The target is the phosphate-specific transport system accessory protein PhoU from Caldicellulosiruptor: MIRSTFLRELKEINFEVYKIASLALEAIEKAMEAFIKQDVNLATEVIKNDTDIDNMIEELEKKCTIVIATQQPMASDLRLLIAATRIANDIERIADHASDISKLVLKLEGQQLADISSEIPYMSELAKMMFKDVMEAYMLSDIEMAKKVKAMDNKVDQMFRFLLENIEKTIKEKPDFTSQCVLLILIVKYIERIADHATNIAEWIVYKLTGLLKHEWEWSDTTSETNSQEDKKMNENGEEKNVGQT

The starting design is a 66-residue minibinder: MAKENIEVVKRQLERNLKMLQMALEPVRTHKPETAEEAEAFLRAEMKRDVARAERLIAYFEREAAQ

Modelled complex:
């Protein structure tokens, strides 16, 4: 009876988390549309709408606090609320980065973008793919999709390094683009941060479903597999080695 | 709230497909030597977006029936 009330409240919290995530995804999409079209009105809209997302997250956190205070959930039930609040925080950071990209689009106003800028939308689609997949994994409790999202970060990291190297080359070959290229580097960095926050969400999904933090489940994976190429330690003693993914 | 999230999923799919089409245009016009790989990736993502929307709508429909 008390648990059925808790599960209903948790379901409403999870539905609201997904709704906020969809608004954050919309903010990323509008920021990138504004970048592609150099549309300062759309960039301004993204910046203004970030307050609405912040407010929704504050209301969600209040609801989580009230549920904890009134229903005193234990163990795995408390873990579900902790994960929801942590995931909401990562979503808020993602929305903030969409706003930050939009602010940089305003600074690019009137400029013809360097040729390397045509690759930036592709990197943003990689980061968005990670975010979409991780939010589906959250709603459907799909631990394997959450683990695959962490693996996709390697592609974003590769694209990040590729873009930085070619922007540096552009500065050397066309020094008149230096000011623009600094802004492009910042945009690329914010996209990389969006991908990083998607991997954080994936880690909270694993914690939600297993009770294990990143260092614990990466160690467990390694020790149980005969085909693993990597070693993993149980990090209850404060030391962690990076591990492969299955 | 489940019905509201079904509409969220539908609107998200519409925006996603529009944005993927927009992302393809700069790749096709400015970087032809990498265009085939980028185009294949973006078109695969369109298929994944449709499948994801179908799975999420089915999920929210089941939750609404309870």
């Amino acid at each position: 009876m008390i648990r059925s009330t808790f599960l209903r409240e948790l379901k409403e919290i999870n539905f609201e988390v997904y709704k906020i995530a969809s608004l954050a995804l919309e903010a990323i999409e509008k920021a990138m549309e504004a970048f592609i079209k150099q549309d300062v009105n759309l960039a301004t809209e993204v910046i203004k709408n970030d307050t609405d997302i912040d407010n929704m997250i504050e209301e969600l956190e209040k609801k989580c606090t009230i549920v904890i205070a009134t229903q005193q959930p234990m163990a795995s039930d408390l873990r579900l609320l902790i994960a929801a609040t942590r995931i909401a925080n990562d979503i808020e950071r993602i929305a903030d980065h969409a706003s930050d990209i939009s602010k940089l689009v305003l600074k690019l106003e009137g400029q013809q973008l360097a040729d390397i800028s045509s690759e930036i939308p592709y990197m943003s689609e990689l980061a968005k793919m990670m975010f979409k997949d991780v939010m589906e994994a959250y709603m459907l409790s799909d631990i394997e999709m959450a683990k695959k999202v962490k693996a996709m970060d390697n592609k974003v990291d590769q694209m990040f390094r590729f873009l930085l190297e070619n922007i540096e080359k552009t500065i050397k070959e066309k020094p008149d683009f230096t000011s623009q290229c600094v802004l492009l580097i910042l945009i690329v960095k914010y996209i990389e941060r969006i991908a990083d926050h998607a991997t954080n969400i994936a880690e909270w999904i694993v914690y939600k479903l297993t009770g294990l933090l990143k260092h614990e489940w990466e160690w467990s994976d390694t020790t149980s597999e005969t085909n693993s190429q990597e070693d993993k330690k149980m990090n209850e003693n404060g030391e962690e080695k990076n591990v492969g993914q299955t | 709230m489940a019905k509201e999230n079904i509409e969220v999923v539908k609107r998200q799919l519409e925006r996603n497909l529009k944005m993927l089409q927009m992302a393809l245009e700069p790749v096709r016009t400015h970087k032809p030597e990498t265009a085939e790989e980028a185009e294949a990736f973006l078109r695969a993502e369109m298929k994944r977006d449709v499948a994801r929307a179908e799975r999420l709508i089915a999920y929210f429909e089941r939750e609404a029936a309870q």

The site is a helical surface on which the target's F15, Y18, Y122, M129 and M139 lie among charged residues, including E29, E33, K132, D133 and E136. The binder lays two helices, joined by a loop, across it. All structures and outcomes described here come from computation, not measurement. Each mutant is built on and compared with the current lead, initially the starting design.

## Mutant 1: N5L

In binder helix 1, N5 hydrogen-bonds to the backbone of target F15. With N5L, predicted affinity rises. The leucine rests against target F15 and K19, suggesting that covering a ring and a lysine's hydrocarbon stem is worth more than the hydrogen bond. N5L is carried forward.

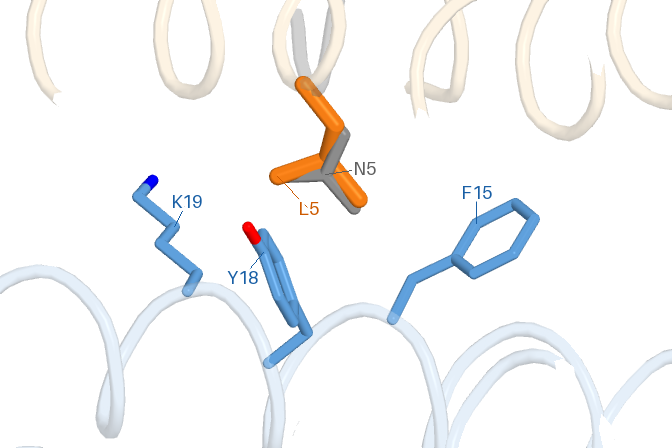
N5L beside target F15, Y18 and K19, with the old side chain gray, the new one orange and target residues blue. Dashes in these pictures mark polar contacts in a single prediction; the discussion ignores those that don't recur across predictions.

## Mutant 2: E63T

E63T replaces a helix 2 glutamate that forms a salt bridge with target K11 and touches F15. The edit is predicted to be deleterious. Threonine only grazes those residues, probably lacking the reach to engage them.

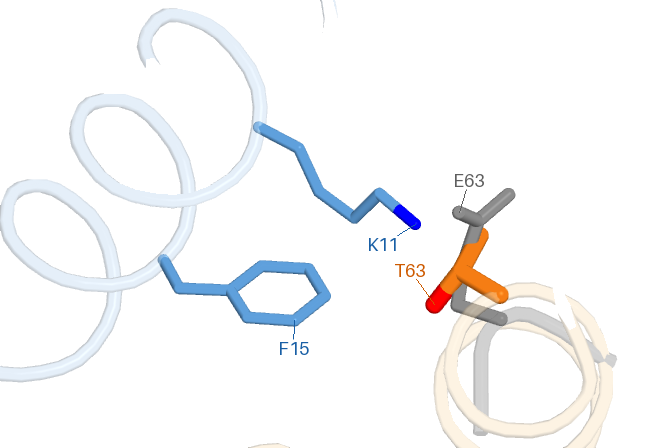
E63T with target K11 and F15.

## Mutant 3: R48Y

R48, in helix 2, makes only glancing contact with target M129. The predicted effect of R48Y is negative. Tyrosine gains a hydrogen bond to target D133, but binder A38, F41 and L42 lose contacts with target Y122, M129 and E125, respectively. Those losses may outweigh the local gain.

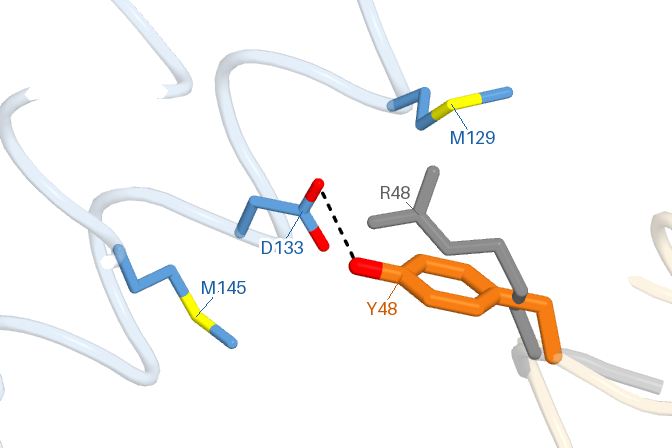
R48Y with target M129, D133 and M145.

## Mutant 4: A38G

A38G removes a helix 2 methyl group that lies against target Y122. It is predicted to be neutral and is not kept. Glycine makes no lasting contact, but binder L24 now meets target Y122, perhaps compensating.

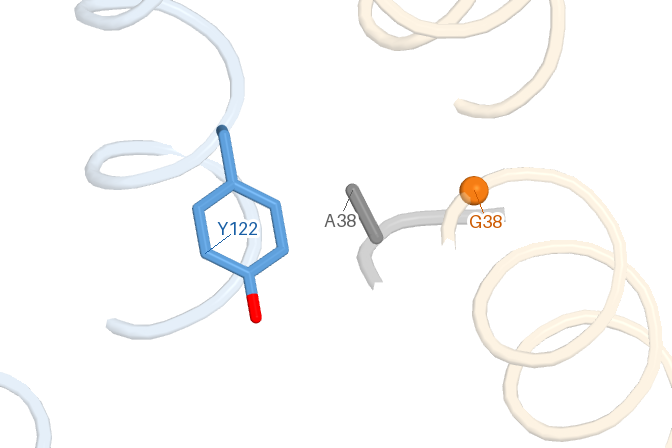
A38G with target Y122.

## Mutant 5: F41D

F41D puts a carboxylate in place of a helix 2 ring nestled among target Y122, L126 and M129. By the model, this mutant is far less likely to bind. Aspartate finds no steady partner, as might be expected of a short, charged group facing a largely nonpolar patch.

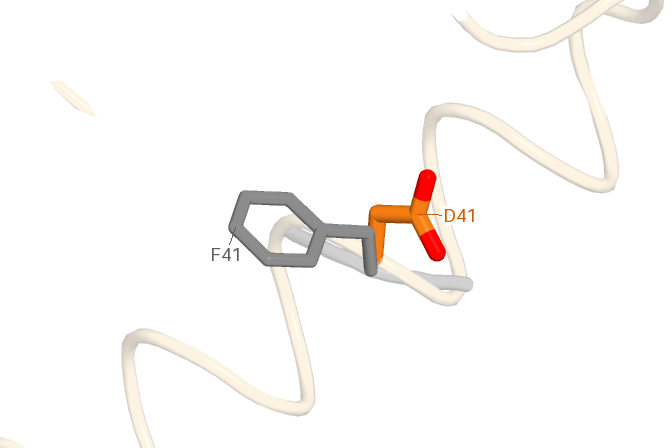
F41D, with the old binder laid onto the new pose and no target residue near enough to draw.

## Mutant 6: N16Y/P26K/R52V

In helix 1, N16 skims target L25, E29 and K132, while P26 touches target S118. In helix 2, R52 lies alongside target K132 and forms salt bridges with D133 and E136. With N16Y/P26K/R52V, predicted affinity falls sharply.

The binder shifts. Y16 meets target M129 and K132, K26 hydrogen-bonds to target Y122, and V52 touches target E136 and M145. The lost salt bridges are a plausible cause, but this mutant cannot separate the three edits.

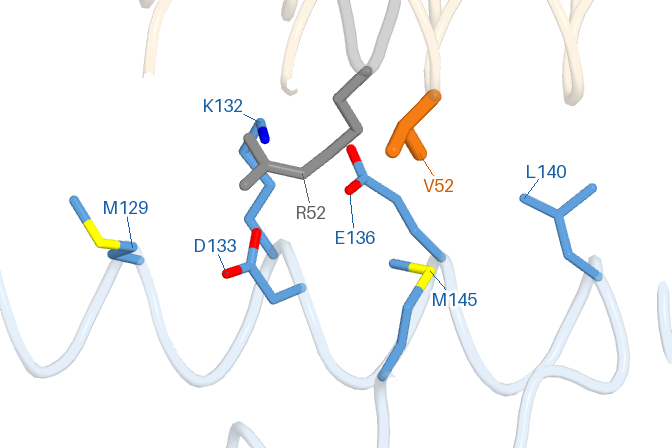
R52V in the triple mutant, with target M129, K132, D133, E136, L140 and M145.

## Mutant 7: E63D

E63D keeps the charge but shortens the side chain that reaches target K11 and F15. It is predicted to destabilize the complex. Both contacts survive, including the salt bridge, while binder A2 and L42 lose contacts elsewhere. Together with E63T, this suggests that glutamate's length matters, perhaps letting it reach the lysine without disturbing the rest of the interface.

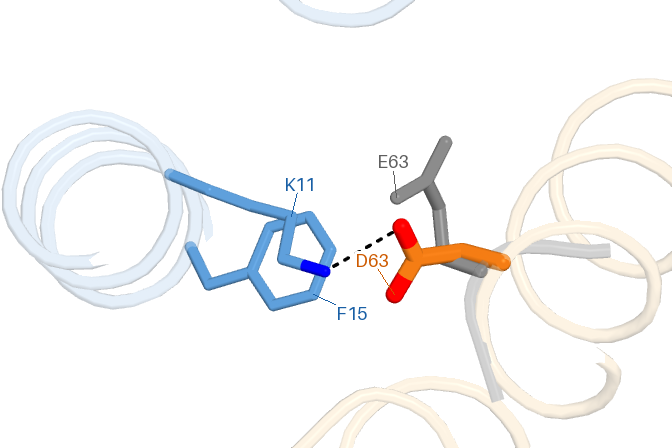
E63D with target K11 and F15.

## Mutant 8: R52V

R52V, now alone, replaces the arginine paired with target D133 and E136. The predicted effect is strongly negative. No reliable placement of the binder emerges, so new contacts cannot be assigned. This edit is damaging even without its earlier companions, presumably because valine offers the acids neither charge nor hydrogen bonds.

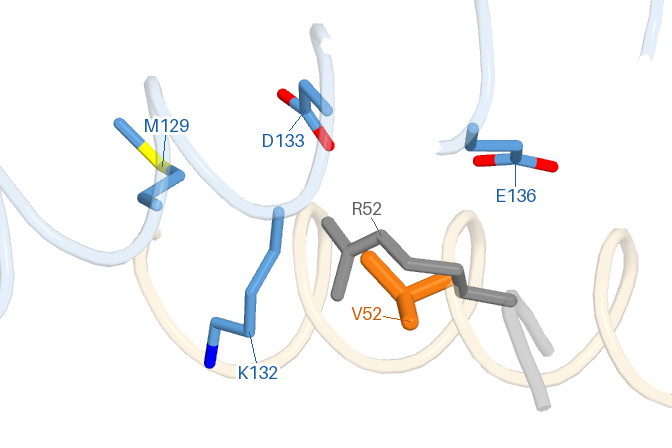
R52V laid onto the earlier design's pose, with target M129, K132, D133 and E136.

## Mutant 9: Q12Y/E36M/R52W

Q12, in helix 1, hydrogen-bonds to target S22 and touches L25. In helix 2, E36 has no regular partner, and R52 bridges target D133 and E136. The model makes Q12Y/E36M/R52W much less likely to bind.

Y12 lies against target L25 and K132, and M36 remains unengaged. W52 contacts target K132 and E136 without salt bridges. Losing the arginine could explain the result, although the other edits may contribute.

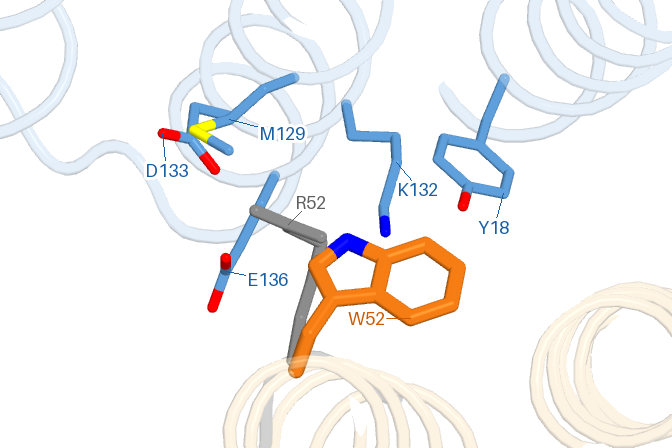
R52W with target Y18, M129, K132, D133 and E136.

## Mutant 10: D49W

D49, in helix 2, forms a salt bridge with target K132. D49W is predicted to be highly deleterious. Tryptophan merely brushes target E125, M129 and K132, and binder M19 loses contact with target M32 and E33. The large ring seems to disturb the fit while adding little of its own.

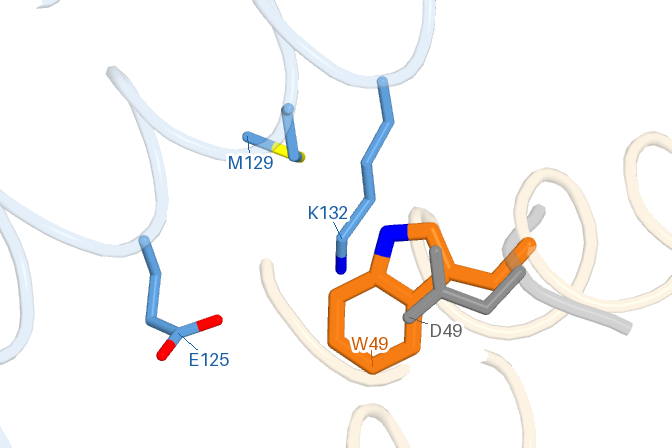
D49W with target E125, M129 and K132.

## Mutant 11: D49T

D49T exchanges the same partner of target K132 for a small, neutral residue. This edit is predicted to stabilize the complex and joins the current lead. Threonine hydrogen-bonds to the lysine, while target E29 gains a hydrogen bond from binder N16 and loses its salt bridge with binder R15. Compact size and polarity may matter more than charge at position 49.

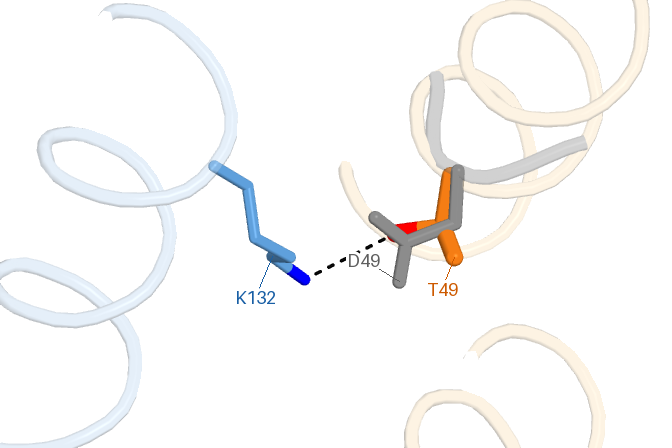
D49T with target K132.

## Mutant 12: R52K

In the current lead, R52 pairs with target D133 and lies against K132 and E136. R52K preserves its positive charge. Predicted affinity falls steeply, and the binder cannot be placed with confidence. Charge alone appears insufficient; the site may need arginine's longer reach and flat guanidinium group, which donates several hydrogen bonds.

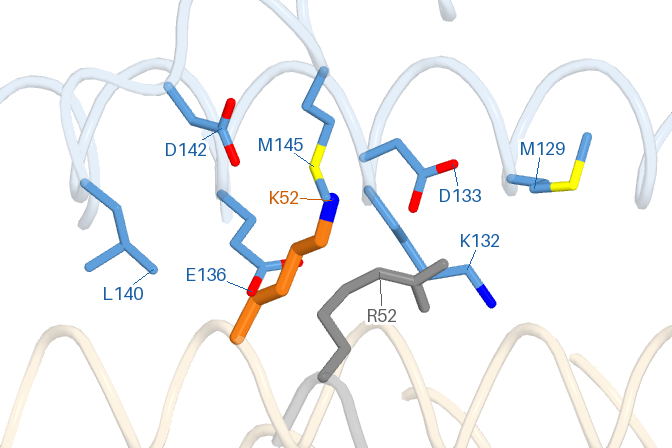
R52K laid onto the earlier design's pose, with target M129, K132, D133, E136, L140, D142 and M145.

## Mutant 13: N16Y

N16Y, on its own, enlarges the residue now hydrogen-bonded to target E29. It is predicted to destabilize the complex severely. Tyrosine bonds instead to target E125 and touches K132, while binder K18 loses its salt bridge with target E33. The ring is probably too large to take asparagine's place.

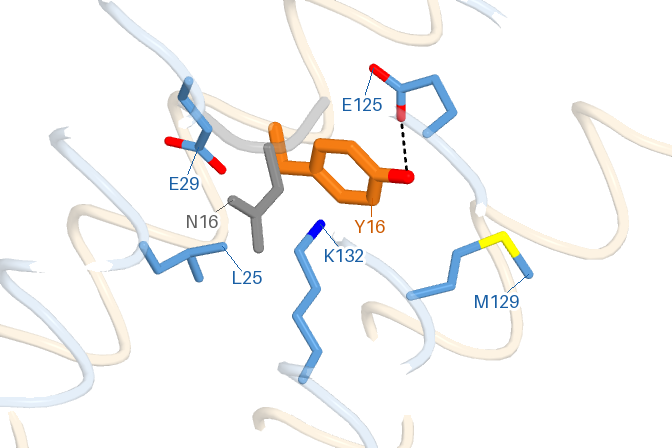
N16Y with target L25, E29, E125, M129 and K132.

## Mutant 14: F41R

F41R substitutes a long, cationic side chain for the ring contacting target Y122, E125, L126 and M129. A large negative effect is predicted. Arginine makes no persistent contact despite the nearby glutamate. With charges of both signs faring poorly, this patch appears to want a hydrophobic partner.

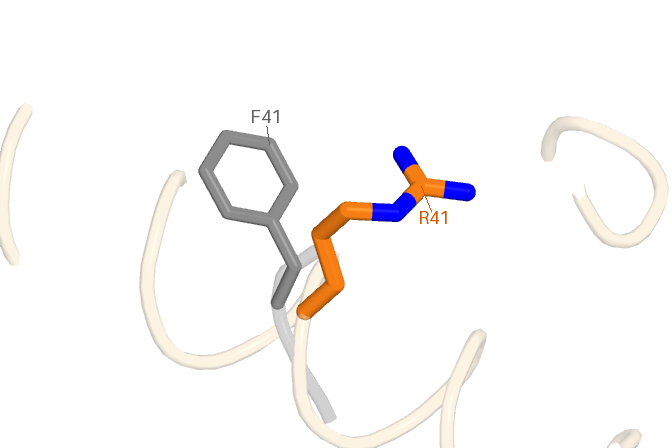
F41R, with the old binder laid onto the new pose and no target residue near enough to draw.

## Mutant 15: R15N/N16S/P26V

Along helix 1, R15 forms a salt bridge with target E26, touches E29 and sits near the like-charged K30. Binder N16 hydrogen-bonds to target E29, and binder P26 touches target S118. R15N/N16S/P26V is predicted to be beneficial and becomes the current lead.

N15 scarcely reaches target E29, S16 keeps the hydrogen bond, and V26 spans target S118 and P121. The backbones of binder loop residues E33 and T34 gain hydrogen bonds to target E119, although binder T49 loses its bond to target K132. Reduced repulsion, added nonpolar contact and a better-seated loop could all help, but no single edit can be credited.

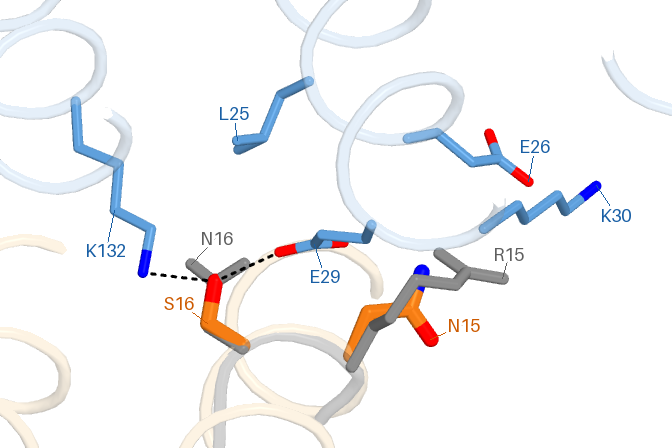
R15N/N16S with target L25, E26, E29, K30 and K132.

## Mutant 16: Q12M/E37L/R52H

Q12 now hydrogen-bonds to target Y18 and touches S22 and L25. E37, in helix 2, hydrogen-bonds to target Y122 and pairs with K155, while binder R52 pairs with target D133. Predicted affinity drops greatly with Q12M/E37L/R52H.

M12 touches target Y18 and S22 without the hydrogen bond, and L37 disengages. H52 hydrogen-bonds to target E136 but lacks the salt bridge. The result fits the other replacements of R52, though all three edits give up polar interactions.

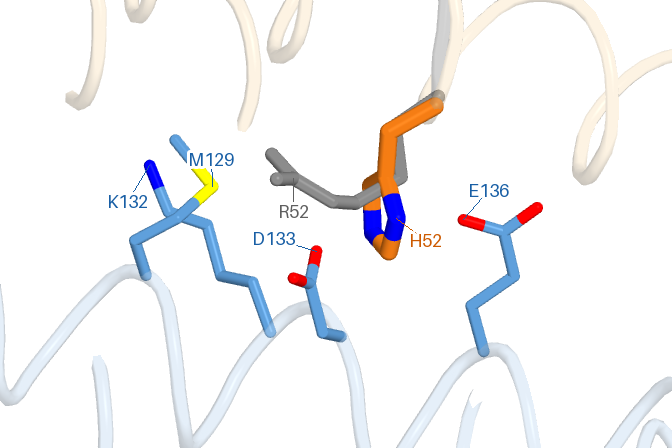
R52H with target M129, K132, D133 and E136.

## Mutant 17: T34Y

Loop residue T34 hydrogen-bonds to target E119 through both backbone and side chain, and touches Y122, M159 and F162. T34Y leaves predicted affinity about the same and is not adopted. Tyrosine keeps these neighbors and a hydrogen bond to E119, but not the backbone bond. New contacts by binder H30 may offset losses at binder E33 and E37.

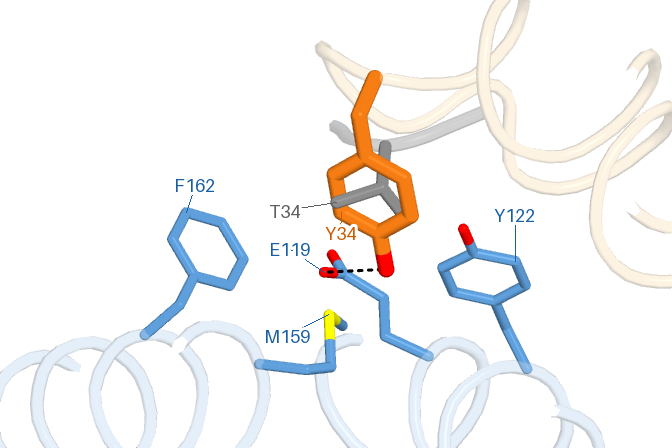
T34Y with target E119, Y122, M159 and F162.

## The resulting interface

The best design overall is mutant 15, carrying N5L/R15N/N16S/P26V/D49T: MAKELIEVVKRQLENSLKMLQMALEVVRTHKPETAEEAEAFLRAEMKRTVARAERLIAYFEREAAQ

By the model, it is far more likely to bind than the starting design, and its interface is predicted with confidence.

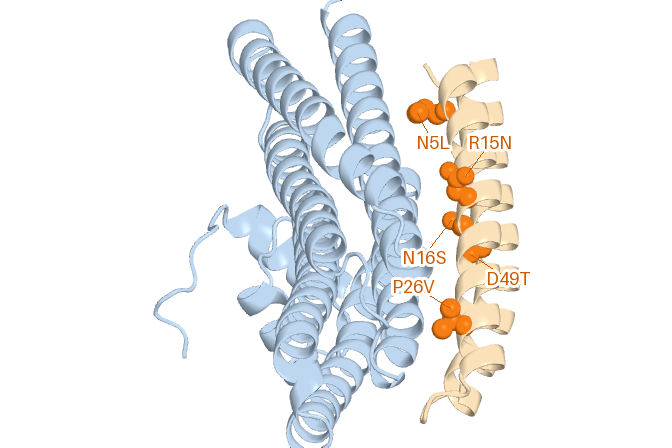
The final complex, with the target pale blue, the binder pale orange and side chains that differ from the start as orange spheres.

The predictions favor two anchors on binder helix 2: phenylalanine at 41, against target Y122, L126 and M129, and arginine at 52, beside target D133 and E136. Around target F15, they prefer leucine to asparagine at binder position 5 and a full-length glutamate at 63. Binder L56, Y59 and F60 cover nearby nonpolar surface, though their importance is untested.

Small polar side chains are favored at binder positions 16 and 49, while N15, S16 and V26 are supported only as a set. The predictions argue against charge at 41, bulky aromatics at 16 or 49, shorter residues at 63, and replacing R52, even with lysine.